Target: Chitin-binding type-2 domain-containing protein from Cnaphalocrocis medinalis granulovirus, possibly one domain of it.

Target sequence: MLNRQHKQRETIGDWYNNRNTPDIENCQQYYNRLGILMSCPHDQRFDIVNTHDCRHYYLTNCKNRYNASFISCENIYNMLPTIEPFRNCNQYIDCSNNHLYTCPPQHNYDIELQKCLPKELVECGSRE

Starting binder, a 63-residue minibinder: NMSDSERLEYLAEKLEANIEMLRILSKELKSNKDKKESEKLRKEIRELRKESRKILMEYLALQ

Predicted structure:
């Protein structure tokens, strides 16, 4: 009769509330609520501040976790047509032909809606 | 019961008002030196931006 324990103190409500948890060292990794190690897509990092889910590299604050650099269109293995954000908040790039586009004046490229919007509506994150 | 055209006009007017308010709040944040007030302003800006992006998405879906 050894150690009974606080191991079973977690209630059902507690594990329902513990969705995803960060990997302590790597911002691109996390554990799902079943404790399985997962990786974010190459352009995303695990957001512990707002969403507790993978979020685009430019919008994620990794805090103390390792944050490997992201470069737009760097992943050439698939060579698929994609539109990606660029390091300037008012620009985006078509990876199929490496053509760099600039939003109209007073607009920035919104990563989540994938379109240029009035700058007041866009969270630039770490973009310039 | 608004028609789609009336709904679009309403959404556009609301969006324009929200963008102007975001401009006002952003100016106020830049000039503010009180840490507590700045945090309150940042939260207000984030919430208004979130609402405004939802309005824009509905506008684009009806267009």
């Amino acid at each position: 009769m050894l150690n009974r324990q606080h191991k079973q103190r977690e209630t059902i409500g507690d594990w329902y509330n513990n969705r995803n948890t960060p990997d302590i060292e790597n911002c691109q990794q996390y554990y799902n609520r079943l404790g399985i190690l997962m990786s974010c897509p190459h352009d995303q990092r695990f957001d512990i501040v707002n969403t507790h889910d993978c979020r685009h590299y430019y919008l994620t604050n990794c805090k103390n976790r390792y944050n490997a650099s992201f470069i737009s269109c760097e992943n050439i293995y698939n060579m698929l047509p994609t539109i990606e954000p660029f390091r300037n908040c008012n620009q985006y790039i078509d990876c199929s032909n490496n053509h760099l586009y600039t939003c109209p004046p007073q607009h920035n490229y919104d990563i989540e809606l994938q379109k240029c919007l009035p700058k007041e509506l866009v969270e630039c994150g770490s973009r310039e | 019961n608004m028609s789609d055209s009336e709904r679009l006009e309403y959404l556009a007017e609301k969006l324009e008002a929200n963008i102007e308010m975001l401009r006002i709040l952003s100016k106020e944040l830049k000039s503010n030196k009180d840490k507590k007030e700045s945090e309150k302003l940042r939260k207000e800006i984030r919430e208004l931006r979130k609402e405004s992006r939802k309005i824009l998405m509905e506008y684009l879906a009806l267009q």

The structures here are computed, and every verdict on binding comes from scoring those predicted interfaces, not from a measurement, so whether any of these designs really binds is unknown.

## Design 1: methionine in place of Leu60

Leu60 sits near the end of the binder's second helix, where it only grazes the target's Lys115. The change puts methionine in place of Leu60, swapping one hydrophobic side chain for a longer, more flexible one.

Binding with methionine in place of Leu60 is predicted to hold at about the same level, so the parent sequence keeps its leucine. In the model, Met60 rests more fully against Lys115. The likely reason this adds little is that methionine, like leucine, offers nothing to pair with the lysine's positive charge.

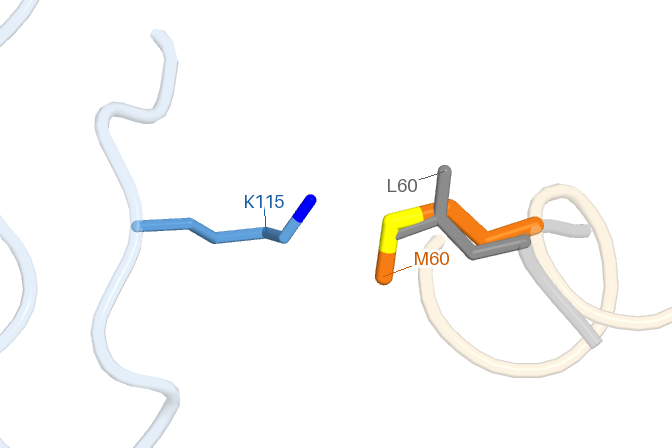
Methionine in place of Leu60, with the old side chain in gray, the new one in orange and the target's Lys115 in blue. Only one of the repeated predictions is pictured each time, with dashes for its possible hydrogen bonds; the description keeps to bonds found in a majority of the models.

## Design 2: glutamate in place of Leu60

The same position is changed again, now with glutamate in place of Leu60. The leucine still makes only slight contact with the target's Lys115, and the new side chain carries a negative charge.

The predicted affinity goes up, and glutamate at position 60 joins the parent sequence. Glu60 forms a salt bridge with Lys115 in the model. Nearby, the binder's Arg53 gains contact with the target's Leu113, while the binder's Ile19 loses its contact with Leu121. The gain probably comes from pairing opposite charges, which neither leucine nor methionine can do.

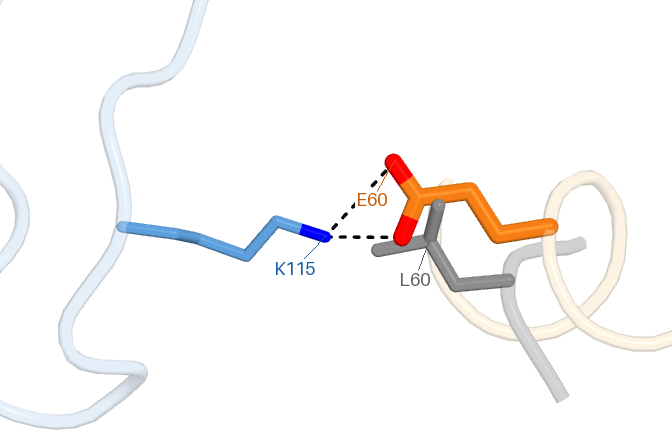
Glutamate in place of Leu60, drawn with the target's Lys115.

## Design 3: glutamate in place of Leu15

Leu15 lies on the binder's first helix and lightly touches the target's Leu121, one hydrophobic side chain near another. The change is glutamate in place of Leu15.

It is glutamate in place of Leu15 that is being evaluated, and the resulting binder is predicted to be a far looser one than the parent sequence, which stays as it is. The model doesn't place this variant reliably against the target, so there are no new contacts to read. A plausible reason is that a charged side chain is a poor neighbor for Leu121.

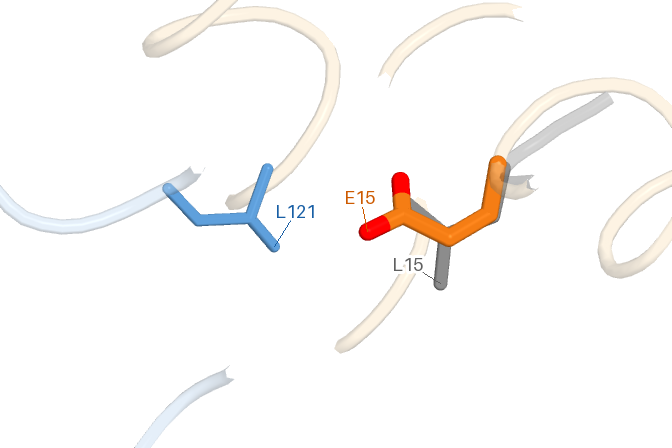
Glutamate in place of Leu15, laid onto the earlier design's pose, with the target's Leu121.

## Design 4: glutamine in place of Arg49

Arg49, on the second helix, uses its side chain to hydrogen-bond to the backbone of the target's Glu120, and it also lies against Leu121 and Val122. The change is glutamine in place of Arg49, which removes the positive charge but keeps a polar side chain.

There is reason to expect that glutamine in place of Arg49 makes binding to the target stronger, and the change is carried forward. Gln49 is modelled hydrogen-bonding to the backbone of both Glu120 and Val122 while still touching Leu121. Elsewhere, the binder's Arg46 gains contact with the target's Glu123, and its Arg53 loses a salt bridge with Glu112. The extra backbone hydrogen bond may explain the gain, and it suggests that polarity matters more here than charge.

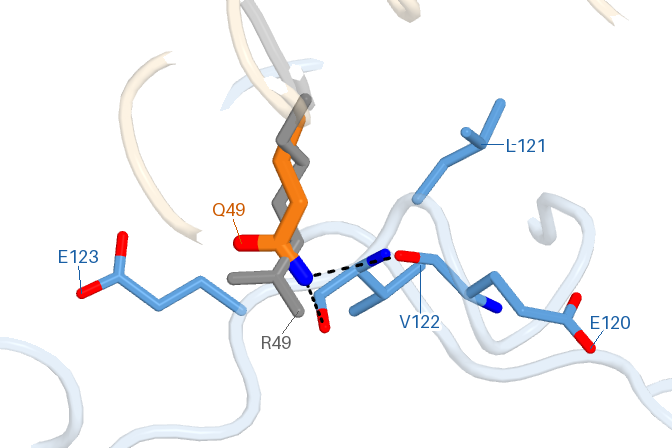
Glutamine in place of Arg49, with the target's Glu120, Leu121, Val122 and Glu123.

## Design 5: histidine in place of Arg53

Arg53, on the second helix, does several jobs at once. It forms a salt bridge with the target's Asp110, hydrogen-bonds to the backbone of Leu121, and lies against Leu113 and Leu117. The change is histidine in place of Arg53.

Binding with histidine in place of Arg53 is predicted to worsen, and the parent sequence keeps its arginine. His53 retains the hydrogen bond to the backbone of Leu121 and the contact with Leu113, but the salt bridge and the contact with Leu117 are gone. The binder's Arg46 gains a salt bridge with Glu123, which evidently doesn't make up the difference. Histidine is shorter than arginine and less reliably charged, so the lost pairing with Asp110 is the likely cause.

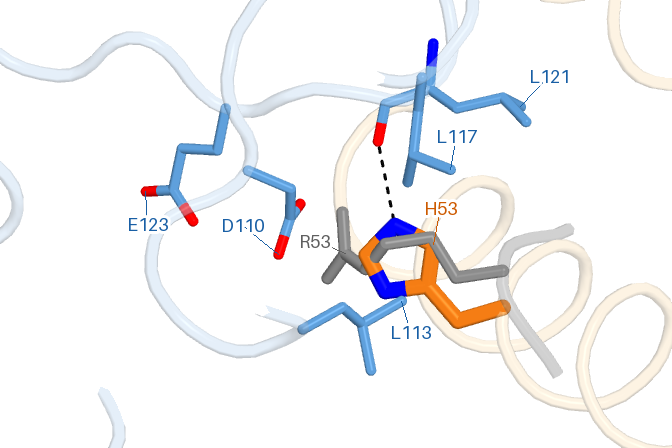
Histidine in place of Arg53, with the target's Asp110, Leu113, Leu117, Leu121 and Glu123.

## Design 6: phenylalanine in place of Leu15

Leu15 comes up again, now resting against the target's Leu121 in the parent sequence. The change is phenylalanine in place of Leu15, which stays hydrophobic but is larger and aromatic.

The predicted affinity goes down by a wide margin, so leucine stays. Phe15 itself touches both Pro118 and Leu121, more than leucine did. The losses are elsewhere on the binder: Arg46 leaves Glu123, Gln49 loses its hydrogen bond to the backbone of Val122, and Arg53 loses contact with Leu117. The bulkier ring may be disturbing how the rest of the interface settles.

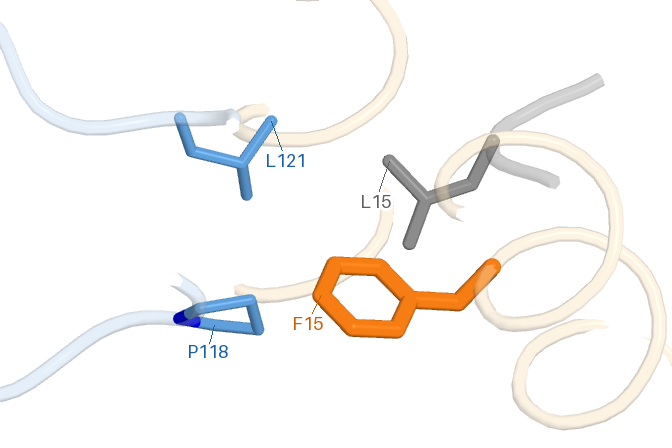
Phenylalanine in place of Leu15, with the target's Pro118 and Leu121.

## Design 7: aspartate in place of Glu60

Glu60, brought in earlier, holds a salt bridge with the target's Lys115. The change is aspartate in place of Glu60, which has the same charge on a side chain one carbon shorter.

It is aspartate in place of Glu60 that is being evaluated, and the resulting binder is predicted to be much looser than the parent sequence, which keeps its glutamate. Yet Asp60 still forms the salt bridge with Lys115 in the model, so the contacts don't explain the drop. The shorter reach of aspartate is a possible factor, but no more than that.

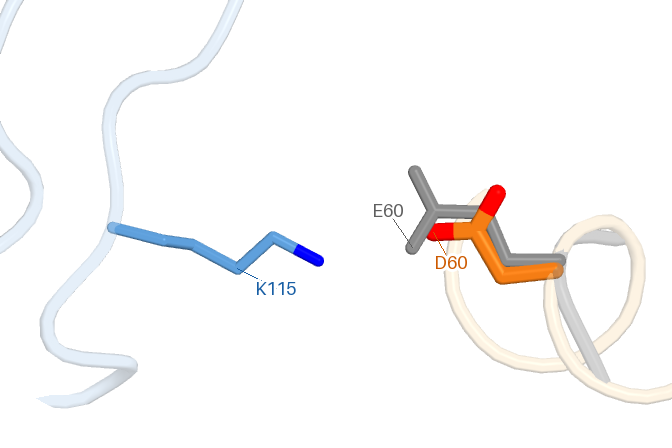
Aspartate in place of Glu60, with the target's Lys115.

## Design 8: methionine in place of Leu8

Leu8 sits near the start of the first helix and has no steady contact with the target. The change is methionine in place of Leu8.

There is reason to expect that methionine in place of Leu8 makes binding to the target neither stronger nor weaker, and the parent sequence is unchanged. Met8 has no steady target contact either. One hydrophobic side chain replaces another away from the interface, which fits a flat prediction.

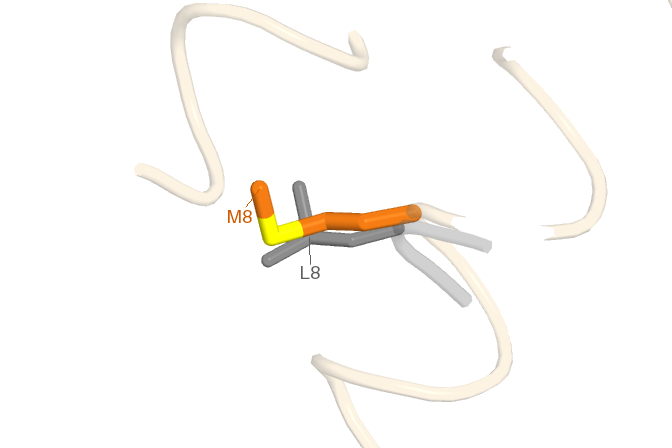
Methionine in place of Leu8, where no target residue is close enough to be drawn.

## Design 9: tyrosine in place of Leu56

Leu56, on the second helix, lies only lightly against the target's Leu117 and Leu121. The change is tyrosine in place of Leu56, a larger aromatic side chain with a polar hydroxyl group.

Binding with tyrosine in place of Leu56 is predicted to improve, and tyrosine enters the parent sequence. Tyr56 rests firmly against Leu117, Pro118 and Leu121. The broad ring probably covers this hydrophobic patch better than leucine can.

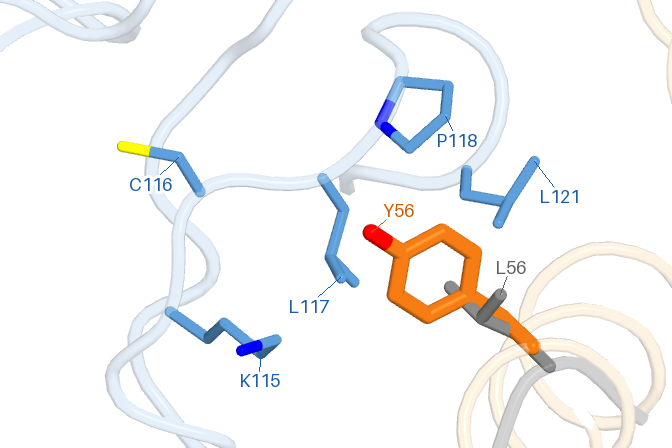
Tyrosine in place of Leu56, with the target's Lys115, Cys116, Leu117, Pro118 and Leu121.

## Design 10: methionine in place of Tyr56

Position 56 now holds the tyrosine that touches the target's Leu117, Pro118 and Leu121. The change is methionine in place of Tyr56, which is hydrophobic but has no ring.

The predicted affinity goes down sharply, and tyrosine stays. Met56 still touches Leu117 and Pro118 but no longer reaches Leu121, and the binder's Ile19 loses its contact with Leu121 too. The likely reason is that a thin, flexible chain covers the patch less well than an aromatic ring.

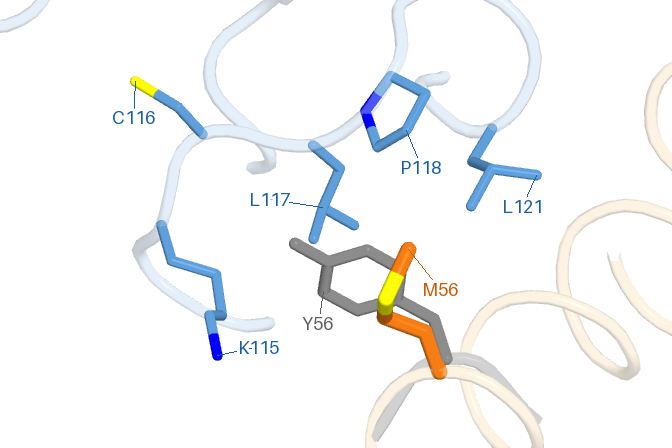
Methionine in place of Tyr56, with the target's Lys115, Cys116, Leu117, Pro118 and Leu121.

## Design 11: methionine in place of Gln49

Gln49 hydrogen-bonds to the backbone of the target's Glu120 and Val122 and touches Leu121. The change is methionine in place of Gln49, similar in length but unable to make those hydrogen bonds.

It is methionine in place of Gln49 that is being evaluated, and the resulting binder is predicted to be far looser than the parent sequence, which keeps glutamine. Met49 lies against Leu121, Val122 and Glu123, so it touches more residues than before, but both hydrogen bonds are gone. The binder's Leu15 and Ile19 also lose contact with Leu121. The missing hydrogen bonds are the likeliest cause.

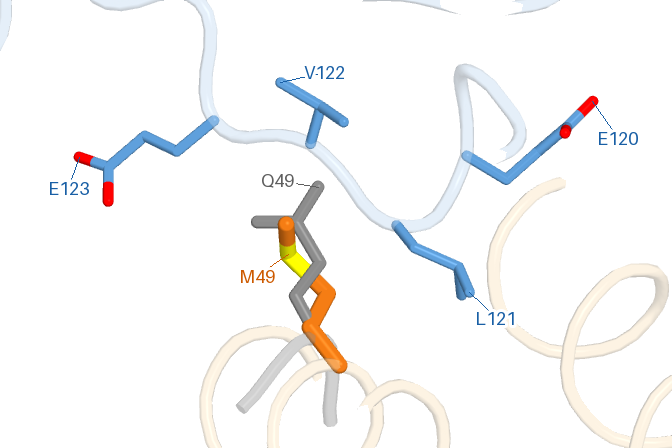
Methionine in place of Gln49, with the target's Glu120, Leu121, Val122 and Glu123.

## Design 12: arginine in place of Leu15

Leu15 rests against the target's Leu121. The change is arginine in place of Leu15, a long side chain with a positive charge.

There is reason to expect that arginine in place of Leu15 makes binding to the target much weaker, so leucine stays. Arg15 finds no steady contact with the target, and the binder's Gln49 loses its hydrogen bond to the backbone of Val122. A charged group gains little beside Leu121, which is the probable reason.

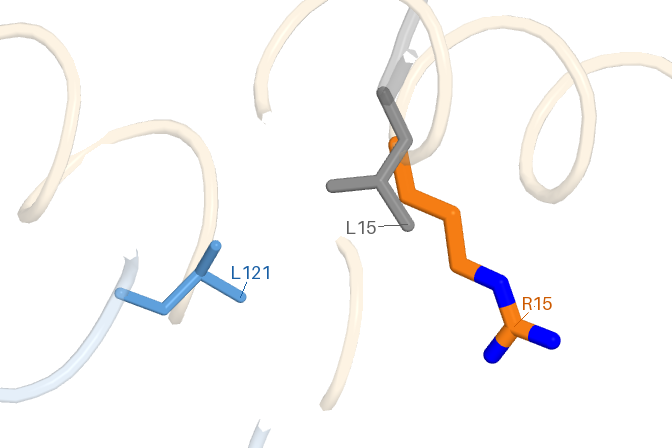
Arginine in place of Leu15, with the target's Leu121.

## Design 13: tyrosine in place of Arg46

Arg46, on the second helix, touches the target's Asn50 and forms a salt bridge with Glu123, but it also sits close to Arg55, which carries the same charge. The change is tyrosine in place of Arg46.

Binding with tyrosine in place of Arg46 is predicted to improve, and the change is carried forward. Tyr46 keeps the contact with Asn50 and gives up the salt bridge. The binder's Lys43 gains a hydrogen bond to Asn50, while its Ser52 loses contact with Leu121. Relief from the like charge of Arg55 may outweigh the lost salt bridge.

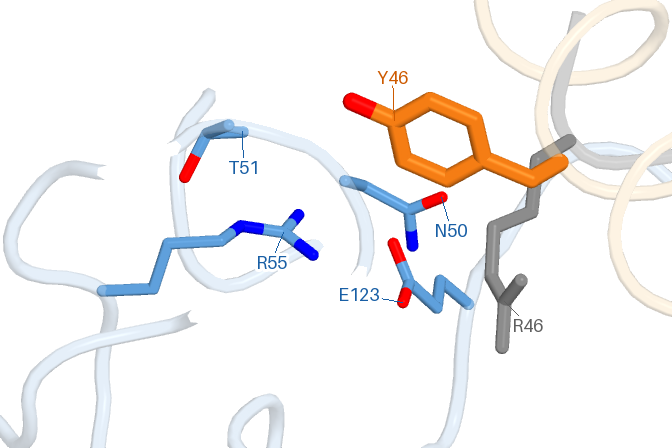
Tyrosine in place of Arg46, with the target's Asn50, Thr51, Arg55 and Glu123.

## Design 14: isoleucine in place of Leu22

Leu22, on the first helix, lies against the target's Glu120. The change is isoleucine in place of Leu22, the same size with a different branching.

The predicted affinity stays about flat, and the parent sequence keeps leucine. Ile22 makes the same contact with Glu120. Two hydrophobic side chains of equal size seem interchangeable here.

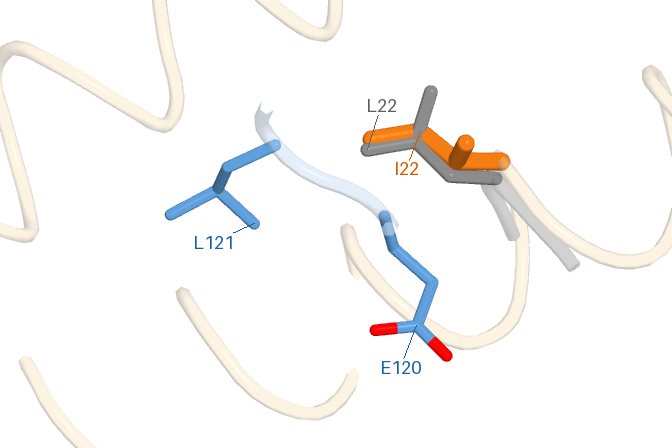
Isoleucine in place of Leu22, with the target's Glu120 and Leu121.

## Design 15: glutamate in place of Tyr46

Tyr46 touches the target's Asn50. The change is glutamate in place of Tyr46, which trades an aromatic ring for a negative charge.

It is glutamate in place of Tyr46 that is being evaluated, and the resulting binder is predicted to be far looser than the parent sequence, which keeps tyrosine. Glu46 loses Asn50 and ends up near Glu123, and the binder's Lys43 loses its hydrogen bond to Asn50. Repulsion between the two negative charges is a likely contributor.

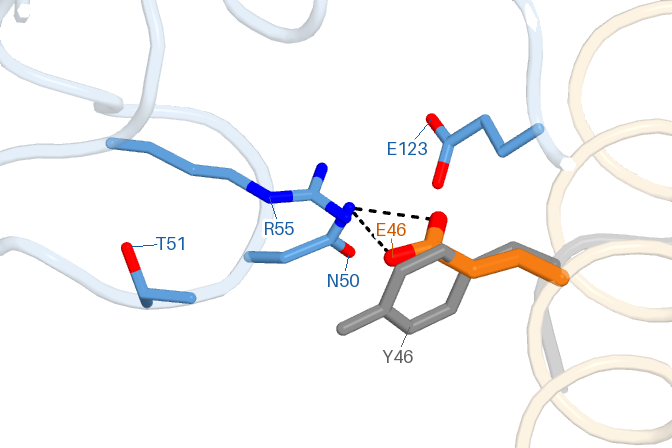
Glutamate in place of Tyr46, with the target's Asn50, Thr51, Arg55 and Glu123.

## Design 16: tyrosine in place of Arg53

Arg53 keeps its salt bridge with the target's Asp110 and its hydrogen bond to the backbone of Leu121, and it touches Leu113, Leu117 and Leu121. The change is tyrosine in place of Arg53.

There is reason to expect that tyrosine in place of Arg53 makes binding to the target much weaker, so arginine stays. Tyr53 hydrogen-bonds to Asp110 and to the backbone of Leu121, but it can't form the salt bridge. The binder's Tyr56 also loses Pro118 and Leu121, and its Lys50 pairs with Glu112 while sitting near the like-charged Arg55. As with histidine, the missing positive charge opposite Asp110 is the likely problem.

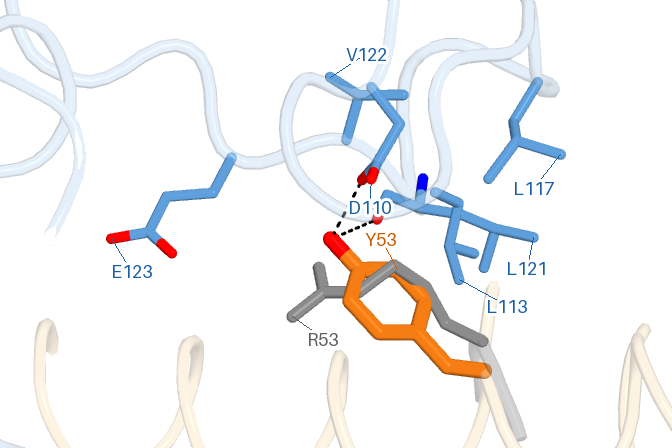
Tyrosine in place of Arg53, with the target's Asp110, Leu113, Leu117, Leu121, Val122 and Glu123.

## Design 17: histidine in place of Tyr56

Tyr56 rests against the target's Leu117, Pro118 and Leu121. The change is histidine in place of Tyr56, a smaller aromatic ring.

Binding with histidine in place of Tyr56 is predicted to hold at about the same level, and the parent sequence keeps tyrosine. His56 touches the same three residues, which suggests that a flat aromatic ring is what matters most here.

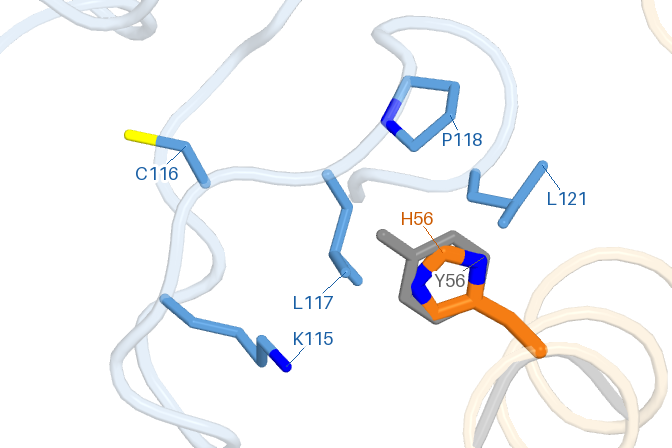
Histidine in place of Tyr56, with the target's Lys115, Cys116, Leu117, Pro118 and Leu121.

## The final sequence

The best design overall is the parent sequence as it now stands, with Tyr46, Gln49, Tyr56 and Glu60 replacing the original residues. It is predicted to bind far better than the starting binder.

Final binder: NMSDSERLEYLAEKLEANIEMLRILSKELKSNKDKKESEKLRKEIYELQKESRKIYMEYEALQ

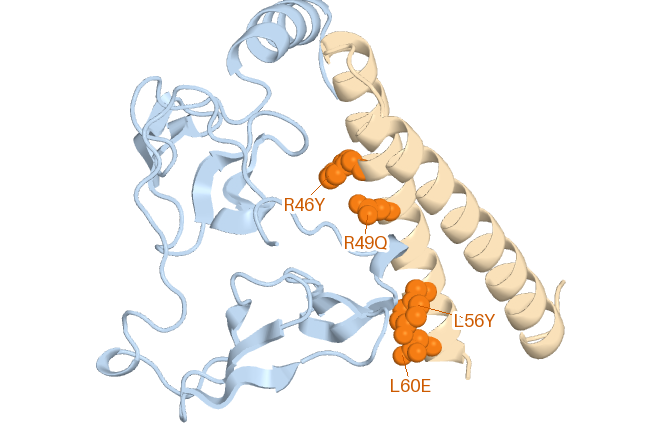
The whole final complex, with the target in pale blue, the binder in pale orange and the side chains that differ from the start as orange spheres.

## What this target wants from a binder

The predictions favor a binder whose two helices meet a hydrophobic patch, centered on the target's Leu117, Pro118 and Leu121, with charged and polar groups around it. On the first helix, position 15 favors leucine: glutamate, arginine and the bulkier phenylalanine are all predicted to be far worse. Position 22 accepts leucine or isoleucine equally.

The second helix holds all the improvements. Position 56 favors an aromatic ring, tyrosine or histidine, over leucine or methionine. Position 49 favors a side chain that can hydrogen-bond to the target's backbone, with glutamine ahead of arginine and methionine far behind glutamine. Position 53 favors arginine, which pairs with Asp110. Position 60 favors glutamate opposite Lys115, and the poor showing of aspartate warns that the right charge alone isn't enough. Position 46 favors tyrosine over arginine, and a negative charge near Glu123 is best avoided.

Ile19, Arg23, Lys43 and Met57 also touch the target in the final model, but none of them is varied here, so their importance remains untested even by prediction.